The target was a Roadblock/LAMTOR2 domain-containing protein from Sphaerotilaceae.

Target sequence: MRASKDELSQAVDTLAQRPGIRGCALVEAGSGMVWTAHGELAAQASLWEAASDHWRLHRRHAAHFGCLGDFIAVALYHADGLIAVFRCAADPELLFIAVGQHRAVDWPTLQRMGMRIGELVAGRG

Starting minibinder sequence: MKVKKFEFEHKGKTYKAAYALDDKGENISVAYNRDGEINAIFMEKKELNSVFADIFDSIKDEDDFNFLRAFYAALKAELR

All structures and effects on binding described here were computed predictions, not measurements.

Trial 1 tested S29W in the binder's third strand, where the serine lay against target F65. The swap seemed not to matter for predicted binding, and the starting design remained the incumbent. The tryptophan reached target H58, V74 and L76 as well as F65, but binder Y32 lost its hydrogen bond to target W107. The gain and loss may have offset each other.

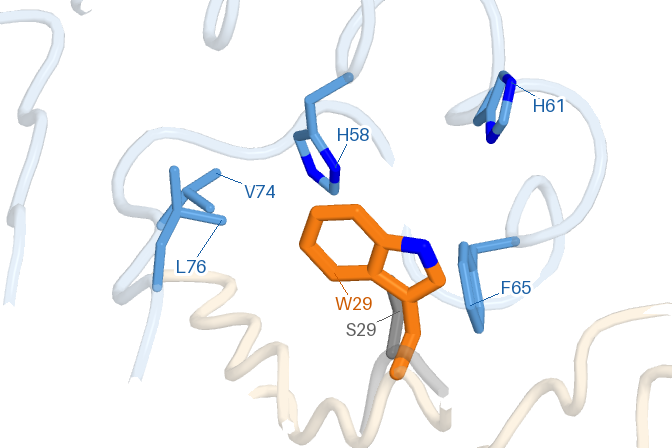
S29W near target H58, F65, V74 and L76, with the old side chain gray, the new one orange and target residues blue. Dashes in these pictures mark polar contacts in a single prediction; the description keeps to bonds found in a majority of the models.

Trial 2 made the swap F42Q in the binder's fourth strand. F42 rested against target H58 and L76, and its backbone hydrogen-bonded to target A75 and Y77. Predicted binding fell far below the incumbent's. The variant could not be placed reliably on the target. Glutamine can make the same backbone bonds, so the loss of the nonpolar ring was the likely cause.

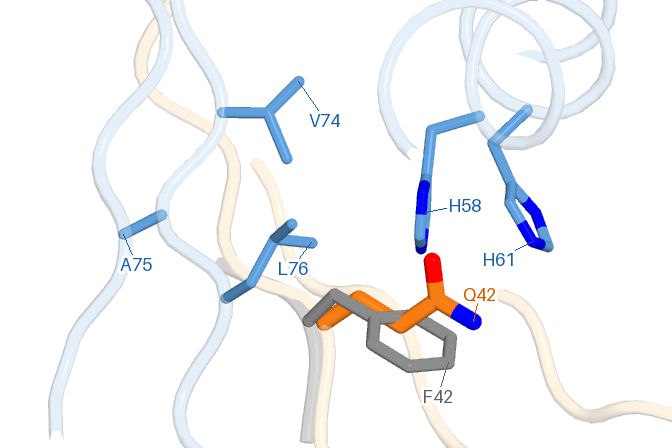
F42Q, overlaid on the incumbent's pose, near target H58, V74 and L76.

Trial 3 introduced A18L in the binder's second strand, where the alanine touched target F65. The predicted verdict was detrimental. No dependable arrangement of the complex emerged, but leucine may have been too bulky for the space beside the F65 ring.

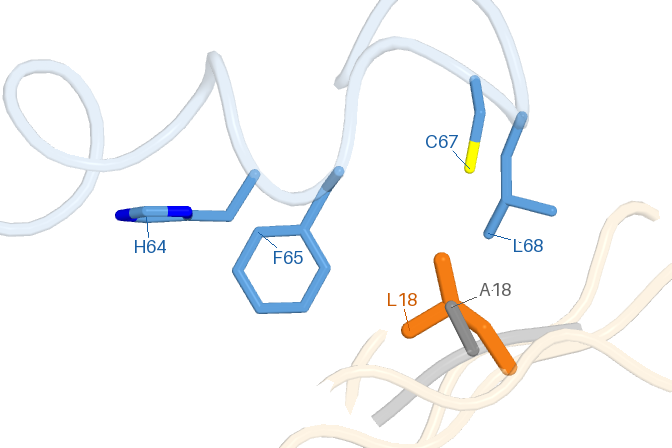
A18L near target H64, F65, C67 and L68.

Trial 4 tested K16W on the same strand, replacing a lysine that only grazed target L68. The swap appeared to hurt predicted binding. The variant's placement was uncertain, and so slight an original contact did not explain the decline.

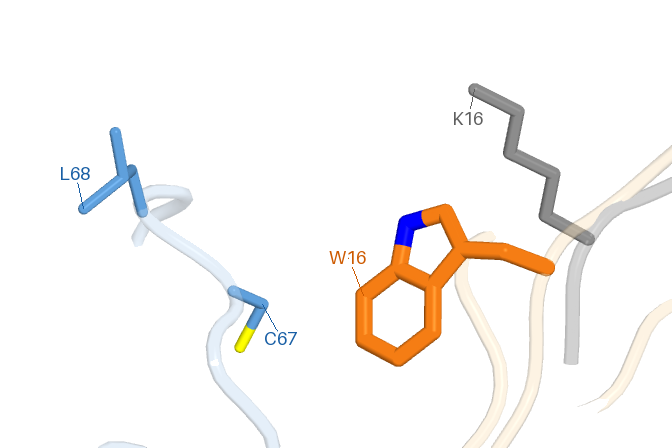
K16W near target C67 and L68.

Trial 5 combined M1A, K5Q and F42W. Binder M1 touched target H61 and H64, binder K5 touched target C67, and binder F42 lay against target H58 and L76. Modelled binding dropped sharply, and no trustworthy pose was found. Shortening the methionine or enlarging the ring could each have disturbed the fit, but none of the three swaps was tested alone.

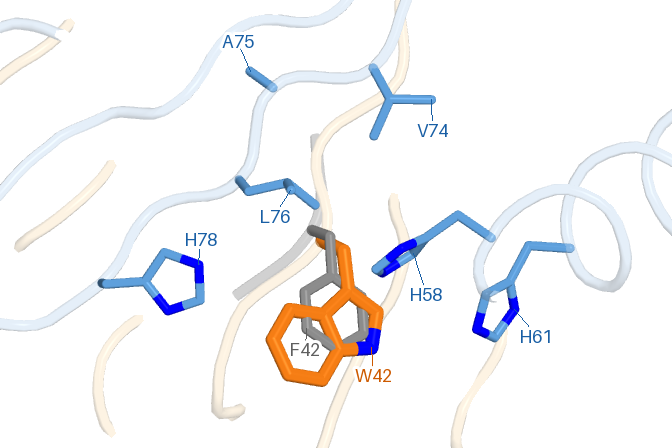
F42W, overlaid on the incumbent's pose, near target H58, V74 and L76.

Trial 6 joined K16A, F42Y and L68I. Besides F42 and the marginal K16, this replaced the binder's own L68, a second-helix residue touching target P108. The variant was predicted to be strongly detrimental. Its position on the target was unresolved. Tyrosine's hydroxyl may have been poorly accommodated near target L76, although the other swaps could also have been responsible.

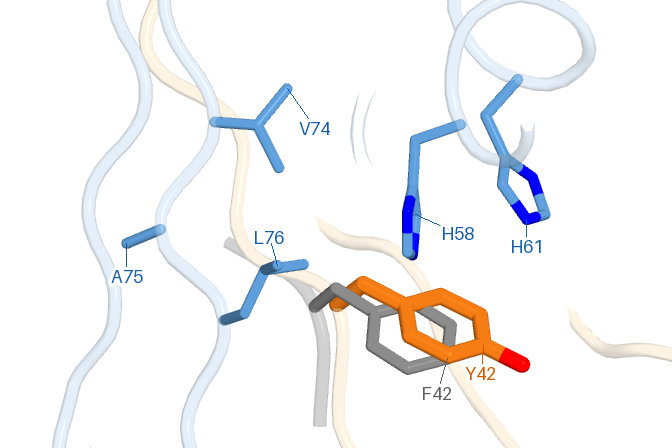
F42Y, overlaid on the incumbent's pose, near target H58, V74 and L76.

Trial 7 tested F42P, again at the residue that both paired with the target's strand and touched target H58 and L76. The swap seemed to weaken predicted binding, and the pose was unreliable. Proline lacks both the aromatic ring and the backbone NH used in strand pairing, and either loss could have mattered.

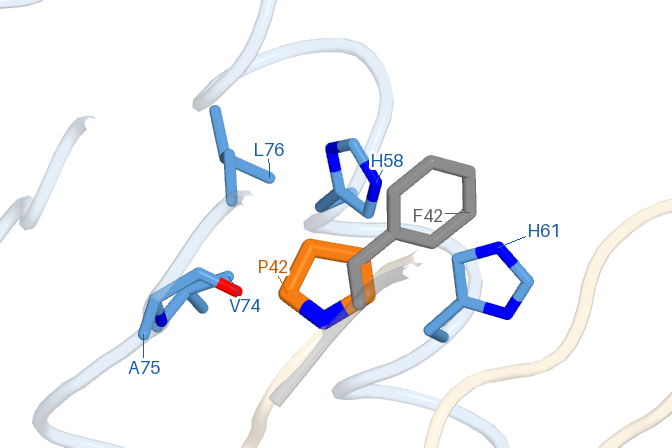
F42P, overlaid on the incumbent's pose, near target H58, A75 and L76.

Trial 8 made the swap I55Y in the binder's first helix, where isoleucine rested on target Y77. Predicted binding moved neither up nor down appreciably, so the incumbent stayed. The tyrosine touched target W107 instead, while binder M1, Y32 and E37 lost interactions with target H61, W107 and Q111, respectively. The ring apparently traded contacts without a net benefit.

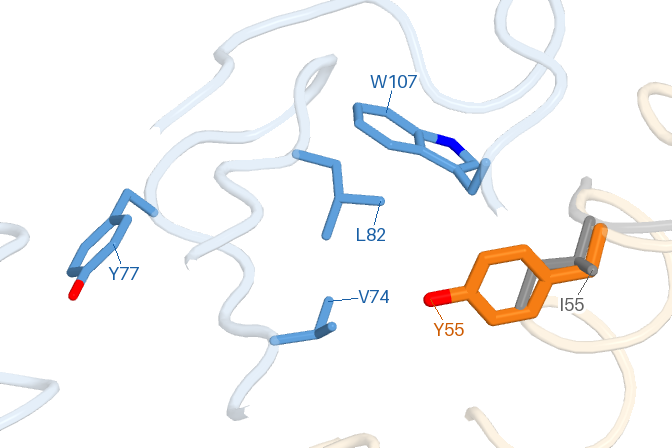
I55Y near target Y77, L82 and W107.

Trial 9 introduced I41R in the binder's fourth strand, where isoleucine contacted target A75 and Y77. The computed verdict was unfavorable. No well-defined complex was obtained. Arginine probably suited this largely nonpolar patch poorly, because burying a charge without a partner is costly.

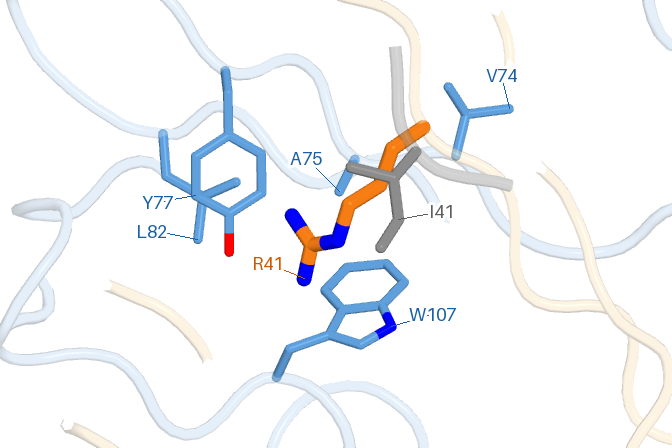
I41R, overlaid on the incumbent's pose, near target A75, Y77 and W107.

Trial 10 tested A18G, removing the methyl group that touched target F65. The swap appeared to help predicted binding greatly, and the variant became the incumbent. The glycine only brushed F65, but binder V3 and K5 now reached that ring, and binder G36 gained a backbone hydrogen bond to target D70. Binder M1, K5 and A20 lost contacts with target H64, C67 and F65, respectively. Together with A18L, this suggested that less bulk here let the binder's sheet settle more favorably around F65.

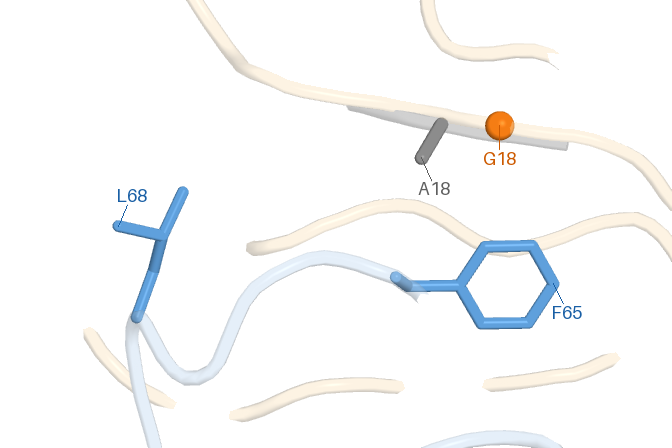
A18G near target F65 and L68.

Trial 11 added A40M in the binder's fourth strand. The alanine touched target F71 and V74 and made backbone hydrogen bonds to target A73 and A75. Per the model, binding moved downward relative to the new incumbent. Methionine kept those interactions and also reached target H58, A62 and F65, while binder N39 lost contact with target W107. The longer side chain may have been crowded, but the contacts gave no clear explanation.

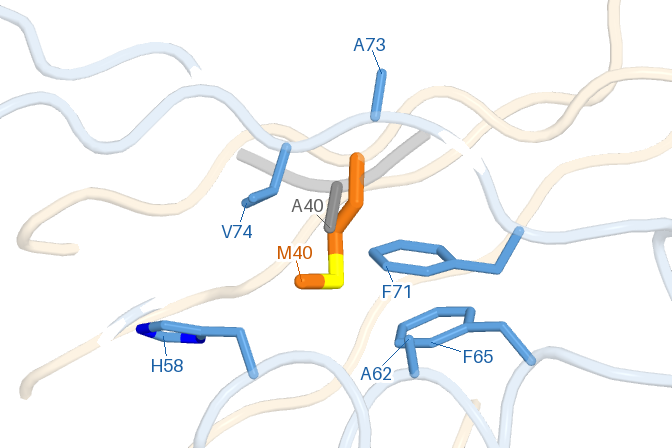
A40M near target H58, A62, F65, F71 and V74.

Trial 12 combined I38L, A40M and S58A. Binder I38 touched target G69, D70 and F71, with backbone bonds to D70 and I72, and binder A40 sat against target F71 and V74. Binder S58, in the first helix, touched target A104 and V105 and hydrogen-bonded to the V105 backbone. The predicted verdict was beneficial, and this variant became the incumbent, with all three swaps joining A18G.

L38 retained the strand pairing and gained target F65 and L68, though its side chain left D70. M40 reached target A62, this time without touching H58 or F65. A58 gave up the hydrogen bond and lay against target R103, A104 and V105. Since A40M alone had been unfavorable, the gain depended on one or both of the other swaps. Leucine and methionine may have shared the nonpolar space around target F71 well, but no single swap could be credited.

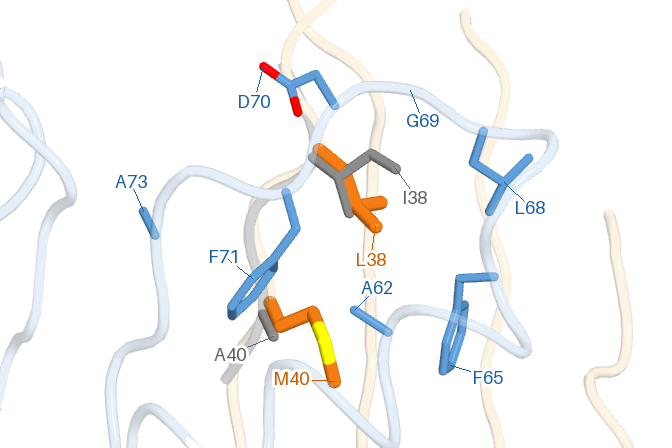
I38L and A40M near target A62, F65, L68 and F71.

Trial 13 tested A31L, N39S and L68P together. Binder A31 touched target F65, binder N39 hydrogen-bonded to target Q111, and binder L68 lay at the fringe of target P108. The set seemed to hurt predicted binding severely, leaving no credible pose. Crowding at F65, a lost hydrogen bond and a proline disrupting the binder's second helix were all plausible causes that could not be separated.

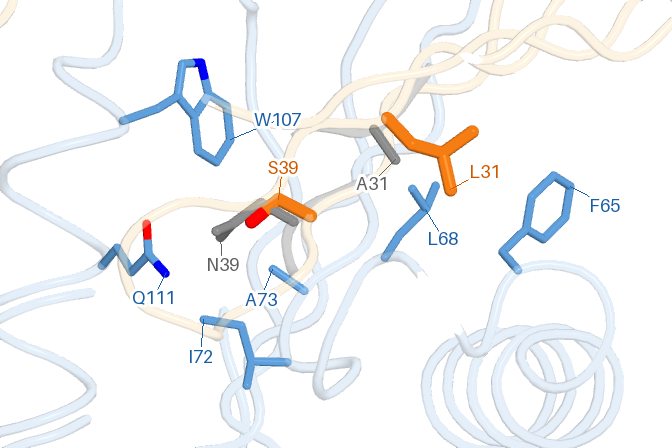
N39S and A31L near target F65, L68, W107 and Q111.

Trial 14 made the swap I55W, replacing the isoleucine that rested on target Y77. Modelled binding fell steeply relative to the incumbent. Tryptophan hydrogen-bonded to Y77 and touched both it and target W107. Some contacts appeared elsewhere, but binder I41 lost target W107, and the hydrogen bonds from binder G36 to target D70 and from binder N39 to target Q111 disappeared. Tyrosine had been tolerated here in the starting design, so the larger indole may have exceeded the available room and shifted the fourth strand.

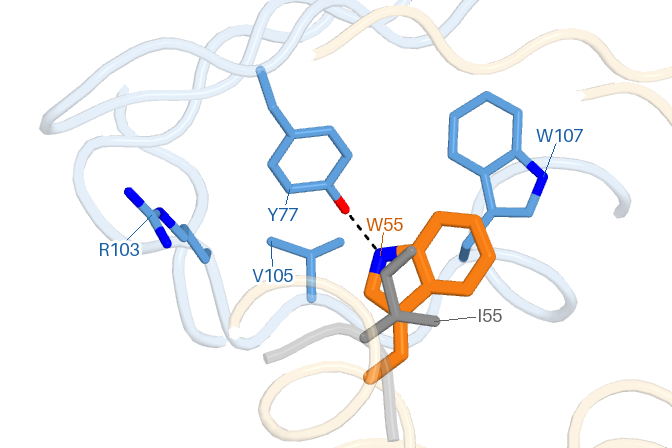
I55W near target Y77, V105 and W107.

Trial 15 tested D57E in the binder's first helix, where aspartate made only glancing contact with target R103. The swap was predicted to be inconsequential and was not kept. Glutamate lay more fully against R103, while binder K5 lost target C67 and binder L38 lost target F65. Keeping the same charge at the interface's edge probably changed little.

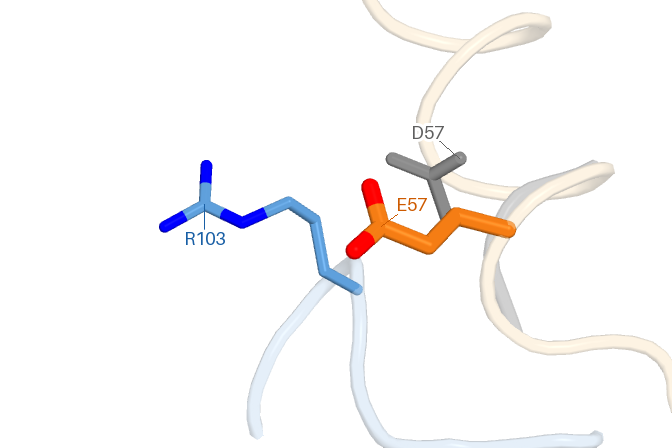
D57E near target R103.

Trial 16 introduced V51F in the same helix, where valine touched target Y77. The swap appeared to harm predicted binding. Phenylalanine still touched Y77, but binder I41 lost both target Y77 and W107, and the backbone bond from binder G36 to target D70 was gone. The ring may have displaced I41, at a cost that new contacts elsewhere did not repay.

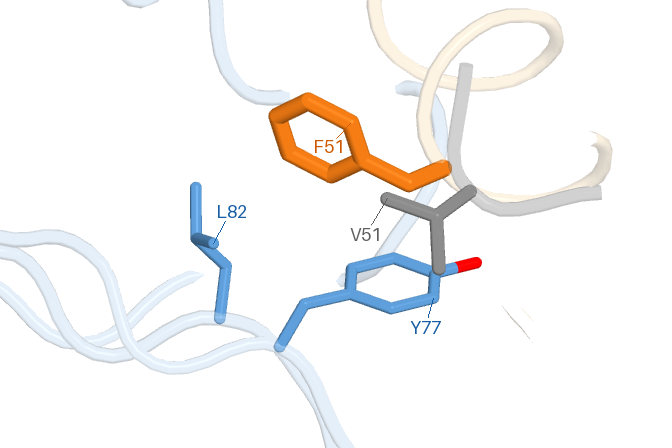
V51F near target Y77 and L82.

The best design overall came from trial 12 and carried A18G, I38L, A40M and S58A. Its modelled interface was confident, and its predicted binding was far better than the starting design's.

Final sequence: MKVKKFEFEHKGKTYKAGYALDDKGENISVAYNRDGELNMIFMEKKELNSVFADIFDAIKDEDDFNFLRAFYAALKAELR

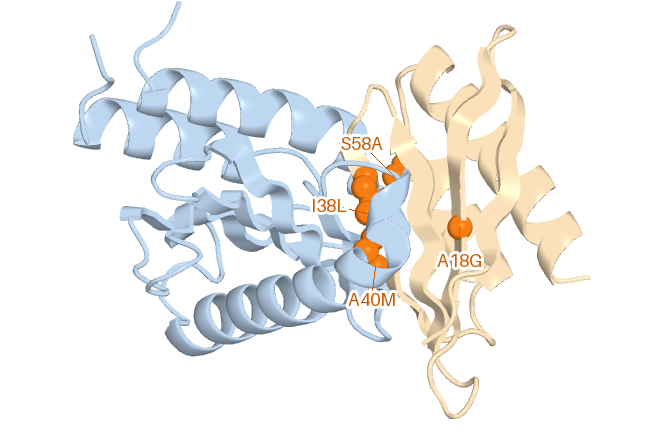
The final complex, with the target pale blue, the binder pale orange and side chains differing from the start shown as orange spheres.

The predictions favored a binder whose fourth strand paired with the target backbone from D70 to Y77 and presented well-fitted nonpolar side chains. These included phenylalanine at binder position 42 against target H58 and L76, and isoleucine at 41 against target Y77 and W107. Leucine at 38 and methionine at 40 were favored as a set with alanine at 58. Around target F65, glycine was preferred at binder position 18, and alanines remained at 20 and 31. Compact aliphatic residues at binder positions 51 and 55 suited target Y77. Hydrogen bonds from binder N39 to target Q111 and binder D54 to target H102, and a salt bridge from binder D64 to target R112, completed the interface, though their individual value was untested.

The predictions argued against replacing binder F42, placing arginine at 41, adding bulk at 18, or introducing tryptophan at 16 or 55 or phenylalanine at 51. A larger side chain that touched more of the target was often no better, particularly when the fourth strand lost contacts in exchange.